# Shaping a nanobody interface on OLC1v1000770C1

A histidine set in a helix, right beside a lysine, is the most distinctive residue of our site on OLC1v1000770C1, a protein from Oldenlandia corymbosa var. corymbosa. Around it, helices, strands and loops present a mixture of charged, polar and nonpolar groups. The binder is a nanobody, a single antibody domain whose framework carries three variable loops, CDR1, CDR2 and CDR3.

Target sequence: MQLFVPVLANDHYYLYVFNMLDGRVEVLDNMDTAIKHNIPFVAKYGETYNFLVEPFARYANSQRAIVAYARLRKLKEPKIIDLPWSNSENKTDCAVYMMCHMKTYKAGVDGYNCGIPPIGRTTRQKDAHQNKLDKLRIKYLT

Starting nanobody: QVQLQESGGGLVQAGGSLRLSCAASGNIVSRYSMGWYRQAPGKEREFVAAIYTGGTTYYADSVKGRFTISRDNAKNTVYLQMNSLKPEDTAVYYCASLFNTYWGQGTQVTVSS

Here is the predicted structure of the unmutated complex.
């Protein structure tokens, strides 16, 4: 069972995923993850995880999810998922990325693919990426 | 359009002090969590310090106790006070928002032994 927690911080949407079977917590964020790996998690994402983890650990305990409870109590920070379609240049579509992630993400599956092609370096690749986002934007508005 | 401009870099002897400033052209210092990063030649850009919108600060272990980040919301400016400078602090220092939305051009800090 995965529980999705959308977060808005600094005009940016991103996603926490709580895996209540395994007590794992993951972050999906369309902004360029390469820079994030050189930044301590709390320095970028603040105290949000620390406020979220306690009620989810209590929920796991109330549901007798013993493995999840024990792991969540010890987990100091989430894992940031490396997203091939990440794009630190796109400041306006973060909600579209987040909704796509919520609809498609399954924890523990190698090769996660949300259907958005990687941004790439060529104009053709950039257009393909943006065209998919534009289609998703229309889809989510209707 | 938001622009970030760093200033206050220069050459200083080991043990010395510098104060870096980051002026923003938009009203983002009060609204966004801000940070300082640095990049030495041939190395990856690394985190130095952050200040959150609520005022909480965070530091890399290598600078803790020597550097202080602060902000002046009225001036839309973020500061980095650097004390007890070491040659290994030599780098280009960048101001940025913490979600990498806006970056400055960088200012050179050189610490001589």
């Amino acid at each position: 069972m995965q529980l999705f927690v959308p977060v808005l911080a600094n005009d940016h949407y991103y996603l926490y995923v709580f895996n209540m079977l395994d007590g794992r917590v993951e972050v999906l964020d369309n902004m360029d993850t390469a820079i994030k790996h050189n930044i301590p998690f709390v320095a970028k994402y603040g105290e949000t995880y620390n406020f979220l983890v306690e009620p989810f650990a209590r929920y796991a305990n109330s549901q007798r999810a013993i493995v999840a409870y024990a792991r969540l109590r010890k987990l100091k920070e989430p894992k940031i998922i490396d997203l091939p379609w990440s794009n630190s240049e796109n400041k306006t579509d973060c909600a579209v990325y987040m909704m796509c992630h919520m609809k498609t993400y399954k924890a523990g599956v190698d090769g996660y693919n949300c259907g958005i092609p990687p941004i790439g370096r060529t104009t053709r690749q950039k257009d393909a990426h943006q065209n998919k986002l534009d289609k998703l934007r229309i889809k989510y508005l209707t | 359009q938001v622009q970030l401009q760093e200033s206050g870099g220069g050459l200083v002897q080991a043990g010395g002090s510098l104060r870096l400033s980051c002026a923003a052209s938009g009203n983002i210092v009060s609204r966004y969590s801000m940070g300082w990063y640095r990049q030495a030649p041939g190395k990856e850009r690394e985190f130095v310090a952050a200040i959150y919108t609520g005022g909480t600060t965070y530091y890399a272990d290598s600078v803790k106790g020597r550097f202080t980040i602060s902000r002046d919301n009225a001036k839309n400016t973020v500061y980095l006070q650097m004390n007890s400078l070491k040659p290994e602090d030599t780098a280009v220092y960048y101001c940025a928002s913490l979600f990498n939305t806006y970056w400055g051009q960088g200012t050179q800090v050189t610490v001589s032994s």

Residues are numbered sequentially along each chain, without an antibody numbering scheme. All structures and outcomes here are a model's predictions, unverified by measurement. Each trial makes one substitution in the running best, which at first is the starting nanobody.

## 1. Y102→F

The Y102→F variant, altered in CDR3, shows no predicted gain or loss in binding. Phenylalanine keeps the aromatic ring of tyrosine and gives up its hydroxyl. Neither the starting nanobody nor the variant can be placed reliably on the target, so we cannot assign contacts to either residue. The hydroxyl appears to matter little at this stage, and the running best keeps Y102.

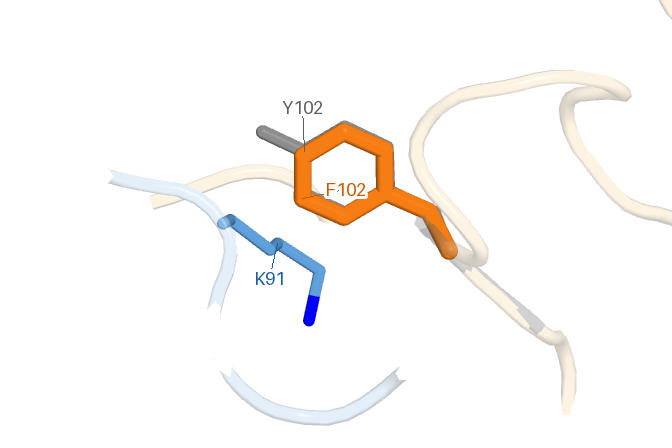
Binder Y102→F near target K91, with the old side chain in gray, the new one in orange and the target in blue. These views use one predicted model apiece and draw its polar contacts as dashes; some don't hold up in repeat predictions, and the text doesn't count them.

## 2. Y52→F

Introduced into the binder's CDR2, Y52→F gives a predicted affinity that is compromised. The chemical change is the same as before, the removal of a hydroxyl, but this position is less tolerant. The ring may need a group that can form hydrogen bonds, although both structures are too uncertain to identify a partner. Y52 stays.

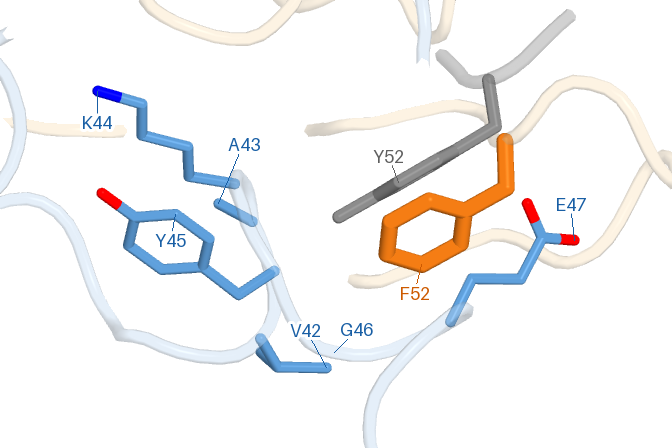
Binder Y52→F with the target stretch from V42 to E47.

## 3. Y58→H

It seems that Y58→H, when placed in CDR2 of the running best, is inconsequential for predicted binding. Histidine is smaller than tyrosine but is also a flat ring able to form hydrogen bonds, which may make it an adequate stand-in. The binding geometry remains unresolved, and a tie leaves the running best as it is.

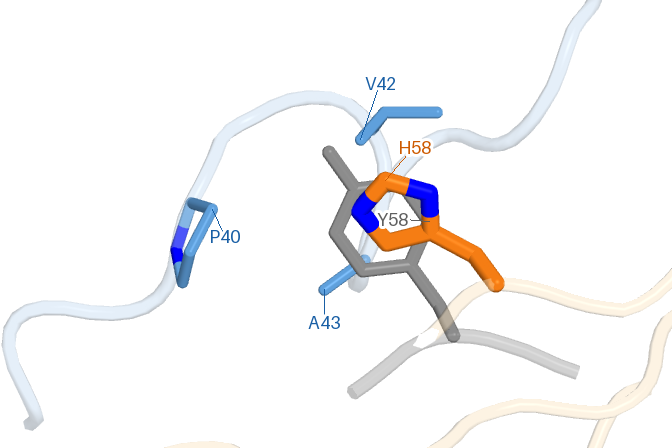
Binder Y58→H with target P40, V42 and A43.

## 4. S33→L

Under S33→L, in CDR1, the computed affinity of this binder moves downward. A small polar side chain becomes a larger, purely nonpolar one. Either the bulk or the loss of hydrogen bonding could be responsible, and without a dependable model of the complex we cannot separate the two. Serine is retained.

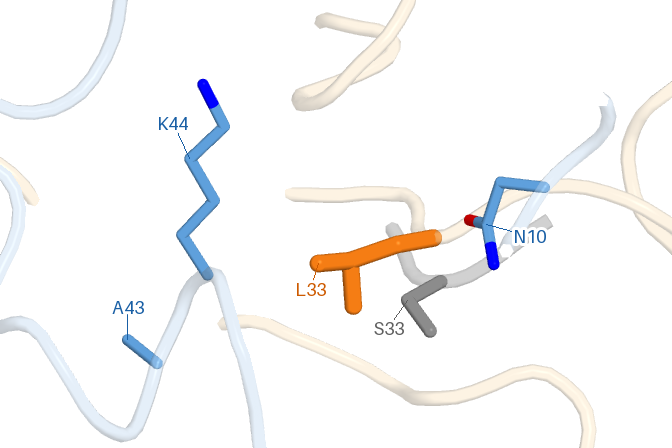
Binder S33→L with target N10, A43 and K44.

## 5. F99→E

The F99→E variant, altered in CDR3, is dropped, as it is predicted to bind the target worse. Glutamate puts a flexible, negatively charged side chain where a hydrophobic ring stood. Burying a charge is costly unless a partner compensates for shedding its water. That is a possible reason here, but neither version settles into a clear position on the target.

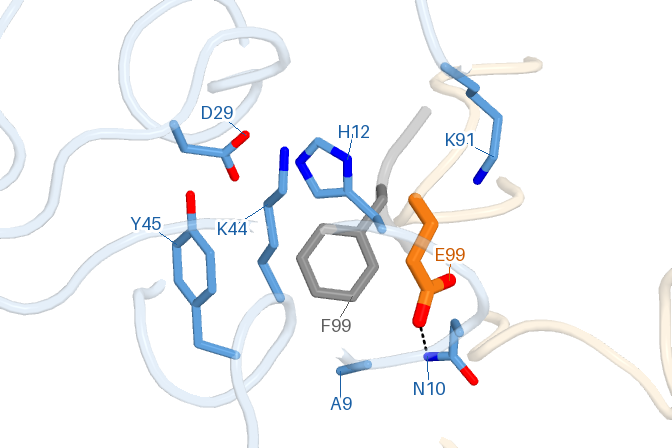
Binder F99→E with target residues including N10, H12, K44 and Y45.

## 6. Y58→D

Introduced into CDR2, Y58→D gives a modelled affinity that is weakened. Unlike the histidine tried here earlier, aspartate has no ring, and it brings a negative charge on a short side chain. Either difference might count against it, since the structures are too tentative to say. The running best keeps Y58.

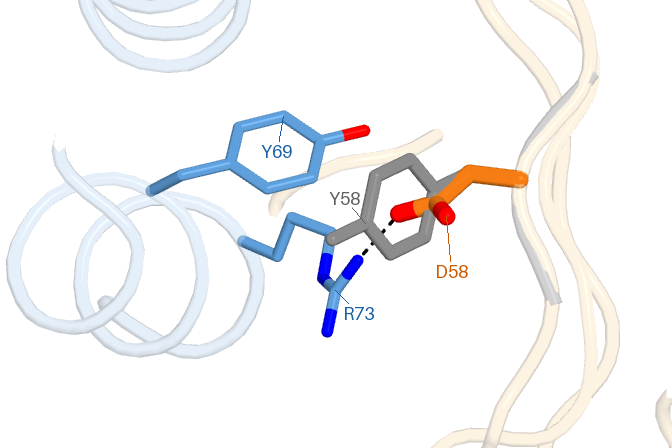
Binder Y58→D with target Y69 and R73, the old binder laid onto the new pose.

## 7. F99→D

It seems that F99→D, when placed in the running best, is unfavorable to predicted binding. Aspartate is one carbon shorter than glutamate, so two acids of different reach have now fared poorly at this CDR3 position. There are still no trustworthy contacts to consult, and the results do not distinguish an unwelcome charge from a missing ring. F99 remains.

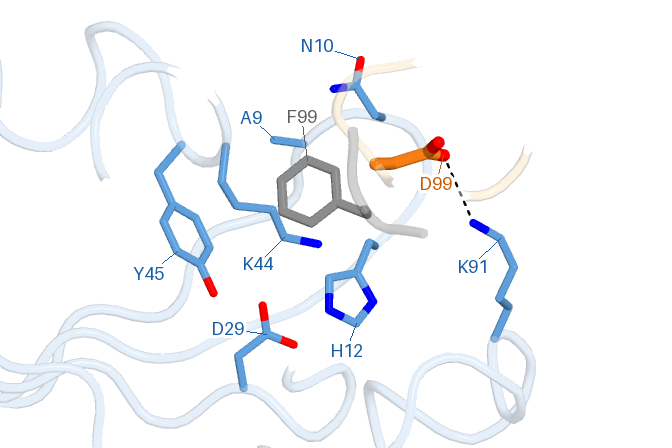
Binder F99→D with target residues including N10, H12, K44 and Y45.

## 8. F99→S

Under F99→S, the expected affinity of this binder falls. Serine is small and neutral, so negative charge cannot be the whole explanation at this position. All three replacements remove a large hydrophobic ring, and we can infer that this is the common cost, even though the binder's placement is still uncertain. Phenylalanine is kept.

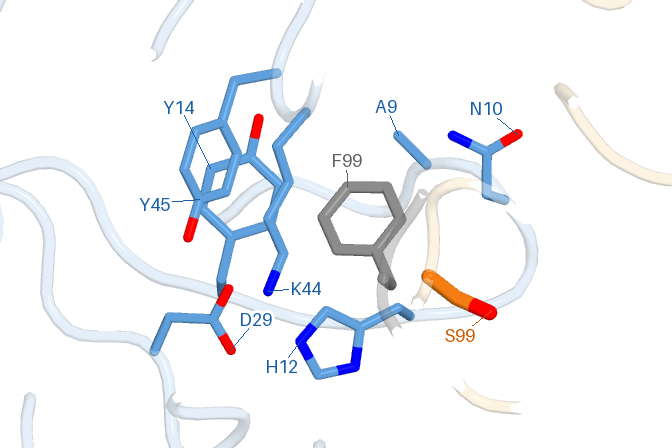
Binder F99→S with target residues including N10, H12, Y14, K44 and Y45.

## 9. Y58→P

The Y58→P variant is set aside, with weaker predicted binding. Proline removes the aromatic ring, restricts the backbone and lacks the backbone NH that other residues use for hydrogen bonds. Any of these could disturb this part of CDR2. Neither model docks convincingly, so the cause stays open.

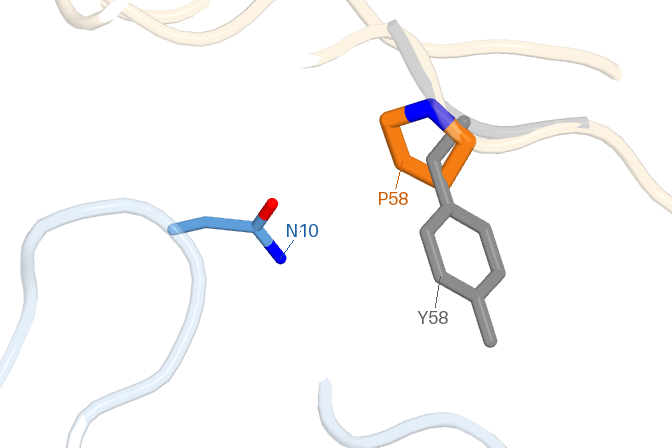
Binder Y58→P with target N10, the old binder laid onto the new pose.

## 10. S33→G

Introduced into CDR1, S33→G gives a computed affinity that is reduced. Glycine removes the side chain and loosens the backbone. Since both a larger and a smaller residue do worse than serine, their shared lack of a polar side chain is a plausible cause, though no reliable contacts support it. The running best is unchanged.

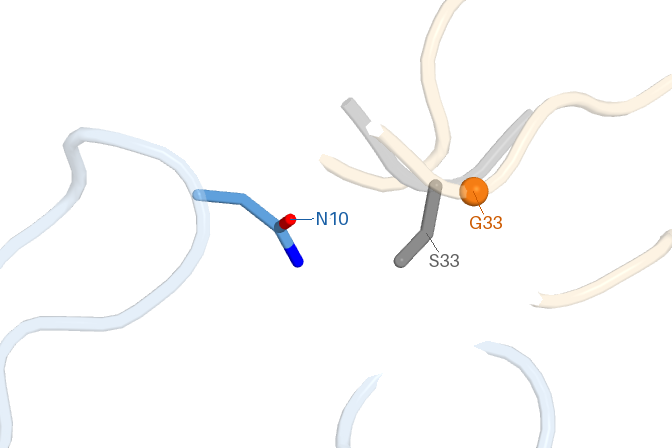
Binder S33→G with target N10.

## 11. Y102→P

It seems that Y102→P, when placed in the running best, makes little difference to predicted binding. The starting tyrosine has no well-defined placement, and the proline makes no consistent contact with the target. That so drastic a change is tolerated suggests that the starting nanobody asks little of this CDR3 position. Y102 is retained.

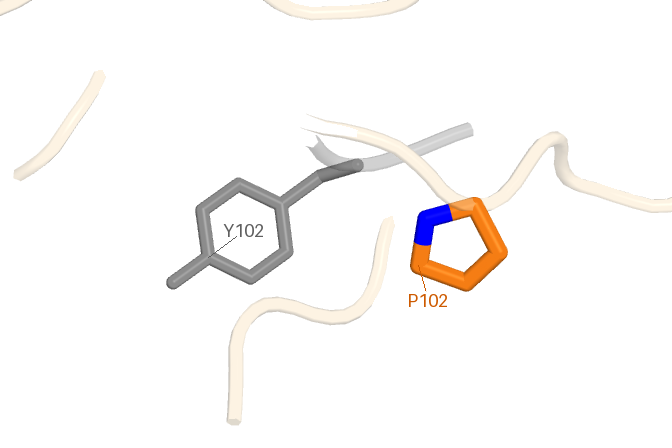
Binder Y102→P, the old binder laid onto the new pose, with no target residue close enough to be drawn.

## 12. S33→N

Under S33→N, the predicted affinity of this binder moves upward. Where the serine design had no dependable placement, the complex now has contacts we can read. Binder N33 forms two hydrogen bonds with N10, in a target loop, one through its backbone and one through its side chain.

Asparagine reaches farther than serine, and its amide can both donate and accept hydrogen bonds. That plausibly suits this polar patch in a way leucine and glycine cannot. S33→N is carried forward into the running best.

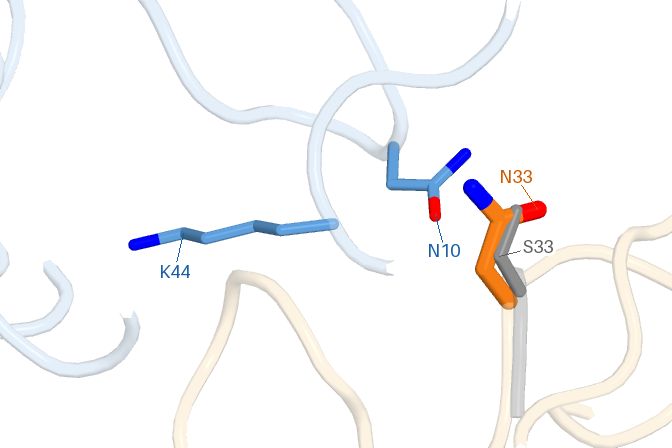
Binder S33→N with target N10 and K44.

## 13. Y58→L

The Y58→L variant is dropped, as it is expected to bind the target worse. Binder Y58 rests against V42 and A43 on a target helix and hydrogen bonds to target E47. Leucine keeps only the contact with A43.

The effects also spread. Binder L98 gains packing against target A43, but binder N33 loses a hydrogen bond to target N10, binder R45 leaves target H37, and binder Y52 loses its bond to the target K44 backbone. Position 58 appears to prefer a flat ring with a polar group, which fits the tolerance of histidine and the losses with aspartate, proline and leucine.

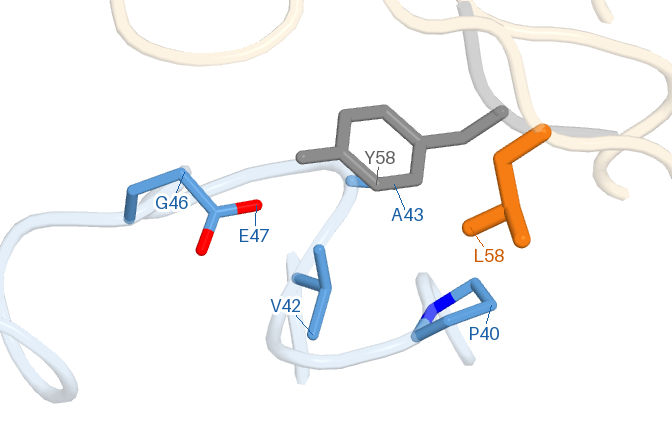
Binder Y58→L with target P40, V42, A43, G46 and E47.

## 14. Y102→I

Introduced into the running best, Y102→I gives a predicted affinity that is compromised. Binder Y102 lies against K91 in a target loop, whereas isoleucine only grazes it. Two new contacts do not make up the difference: binder Y52 packs against target E47, and the binder T101 backbone hydrogen bonds to target K91.

A broad ring probably covers the long lysine side chain better than a branched residue does. Proline was tolerated here, but in the starting nanobody, where no such contact was established. Y102 stays.

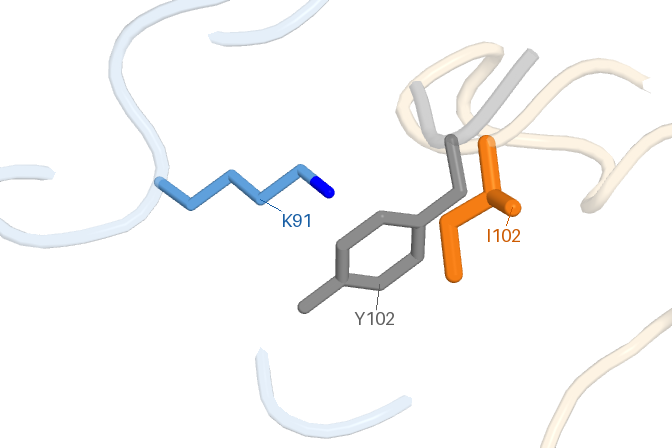
Binder Y102→I with target K91.

## 15. Y52→H

It seems that Y52→H, when placed in the running best, is strongly favorable to predicted binding. Binder Y52 has hydrogen bonds to the target backbone at V42, A43, K44, Y45 and G46, and packs against A43 and G46. Histidine retains just the bond to the A43 backbone, and binder N33 also loses a hydrogen bond to target N10.

The contacts do not explain so large a gain. One possibility is that the smaller ring fits more comfortably against the helix while still offering a hydrogen bond, which the phenylalanine tried earlier cannot. A longer list of contacts need not mean a better interface. H52 joins N33 in the running best.

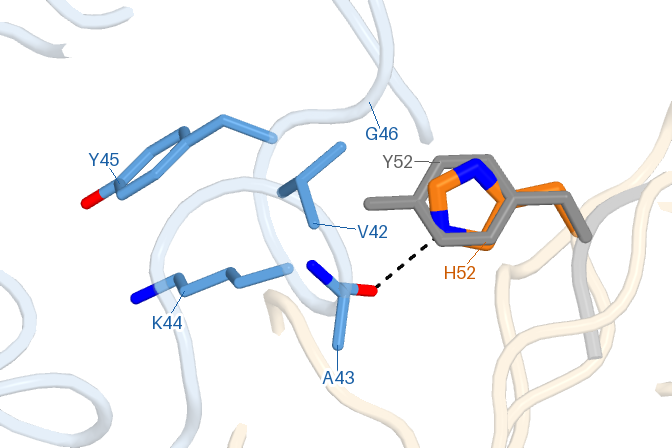
Binder Y52→H with the target stretch from V42 to G46.

## 16. T101→D

Under T101→D, in CDR3, the modelled affinity of this binder rises. Threonine packs against target M31, T33 and S88. Aspartate gives up M31 and keeps the other two, while adding a salt bridge with target K36 and hydrogen bonds to target H37 and S88. Elsewhere, binder Y58 gains a hydrogen bond to target E47, and binder F47 loses contact with target I39.

The likely reason for the gain is that the carboxylate meets a positive charge and polar partners together. Acids did poorly at position 99, only two residues away, so the value of a charge depends on its exact surroundings. D101 is carried forward.

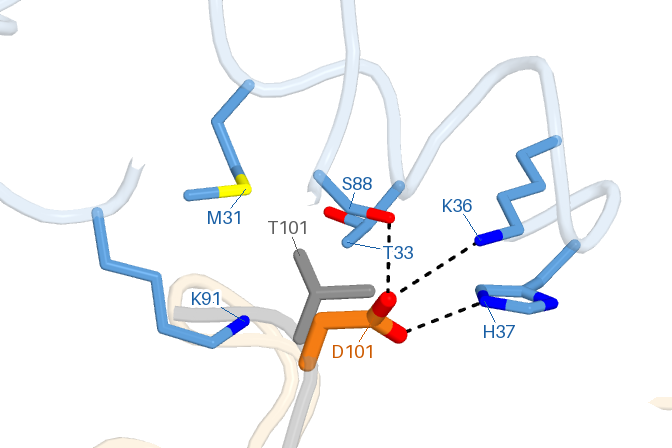
Binder T101→D with target M31, T33, K36, H37, S88 and K91.

## 17. N33→S

The N33→S variant, which restores the original CDR1 residue, is dropped for weaker predicted binding. In the running best, binder N33 packs against target N10, bonds to it through its own backbone, and also hydrogen bonds to the backbone of target K44. Serine keeps the backbone bond to N10 and adds a side-chain bond to it, but loses the packing and the link to K44. Binder Y37 also loses contact with target H37.

Polarity alone is evidently not enough. In this design, the longer asparagine seems useful because it spans a target loop and a target helix.

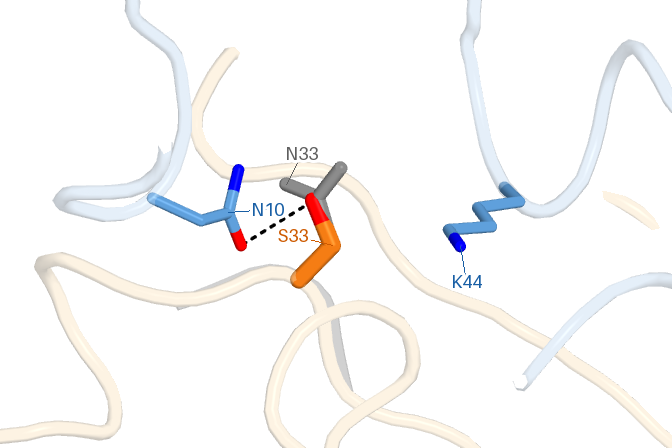
Binder N33→S with target N10 and K44.

## What the target asks of a binder

The overall best design carries S33→N, Y52→H and T101→D. It is predicted to bind far better than the starting nanobody, although confidence in its modelled interface is only moderate.

Final nanobody: QVQLQESGGGLVQAGGSLRLSCAASGNIVSRYNMGWYRQAPGKEREFVAAIHTGGTTYYADSVKGRFTISRDNAKNTVYLQMNSLKPEDTAVYYCASLFNDYWGQGTQVTVSS

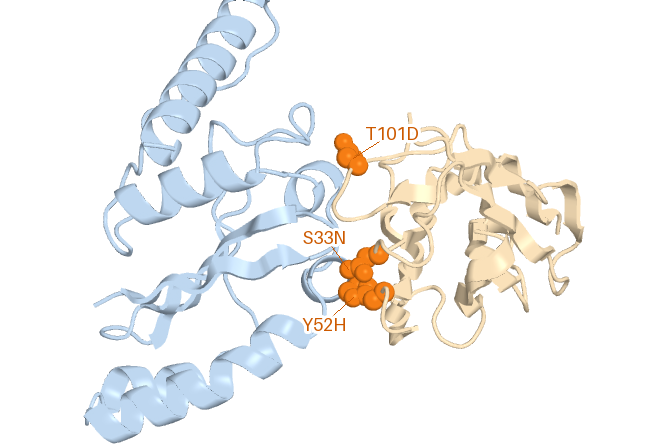
The whole final complex, with the target in pale blue, the binder in pale orange and the side chains that differ from the start as orange spheres.

In CDR1, the predictions favor asparagine at position 33, where it links target N10 and the K44 backbone. Leucine, glycine and serine all do less well. Binder R31 forms a salt bridge with target D11, and binder Y32 contacts target N10 and D11, though neither position was varied.

In CDR2, they favor rings that can hydrogen bond: histidine at 52, against the target A43 backbone, and tyrosine at 58, against target V42, A43 and E47. Phenylalanine at 52 and aspartate, proline or leucine at 58 are best avoided.

In CDR3, they favor phenylalanine at 99, which packs among target N10, H12, Y14, K44 and Y45, over acids or serine. They favor aspartate at 101, facing target K36, H37 and S88, and tyrosine over isoleucine at 102, against target K91.

Other untested binder residues complete the modelled interface. L98 contacts target T33 and I39, and N100 hydrogen bonds to target N10 and K91. From the framework, Y37, F47 and W103 together cover target H37, I39, P40 and A43. Overall, the predictions favor keeping this aromatic packing and placing polar or charged groups where they can reach a specific partner.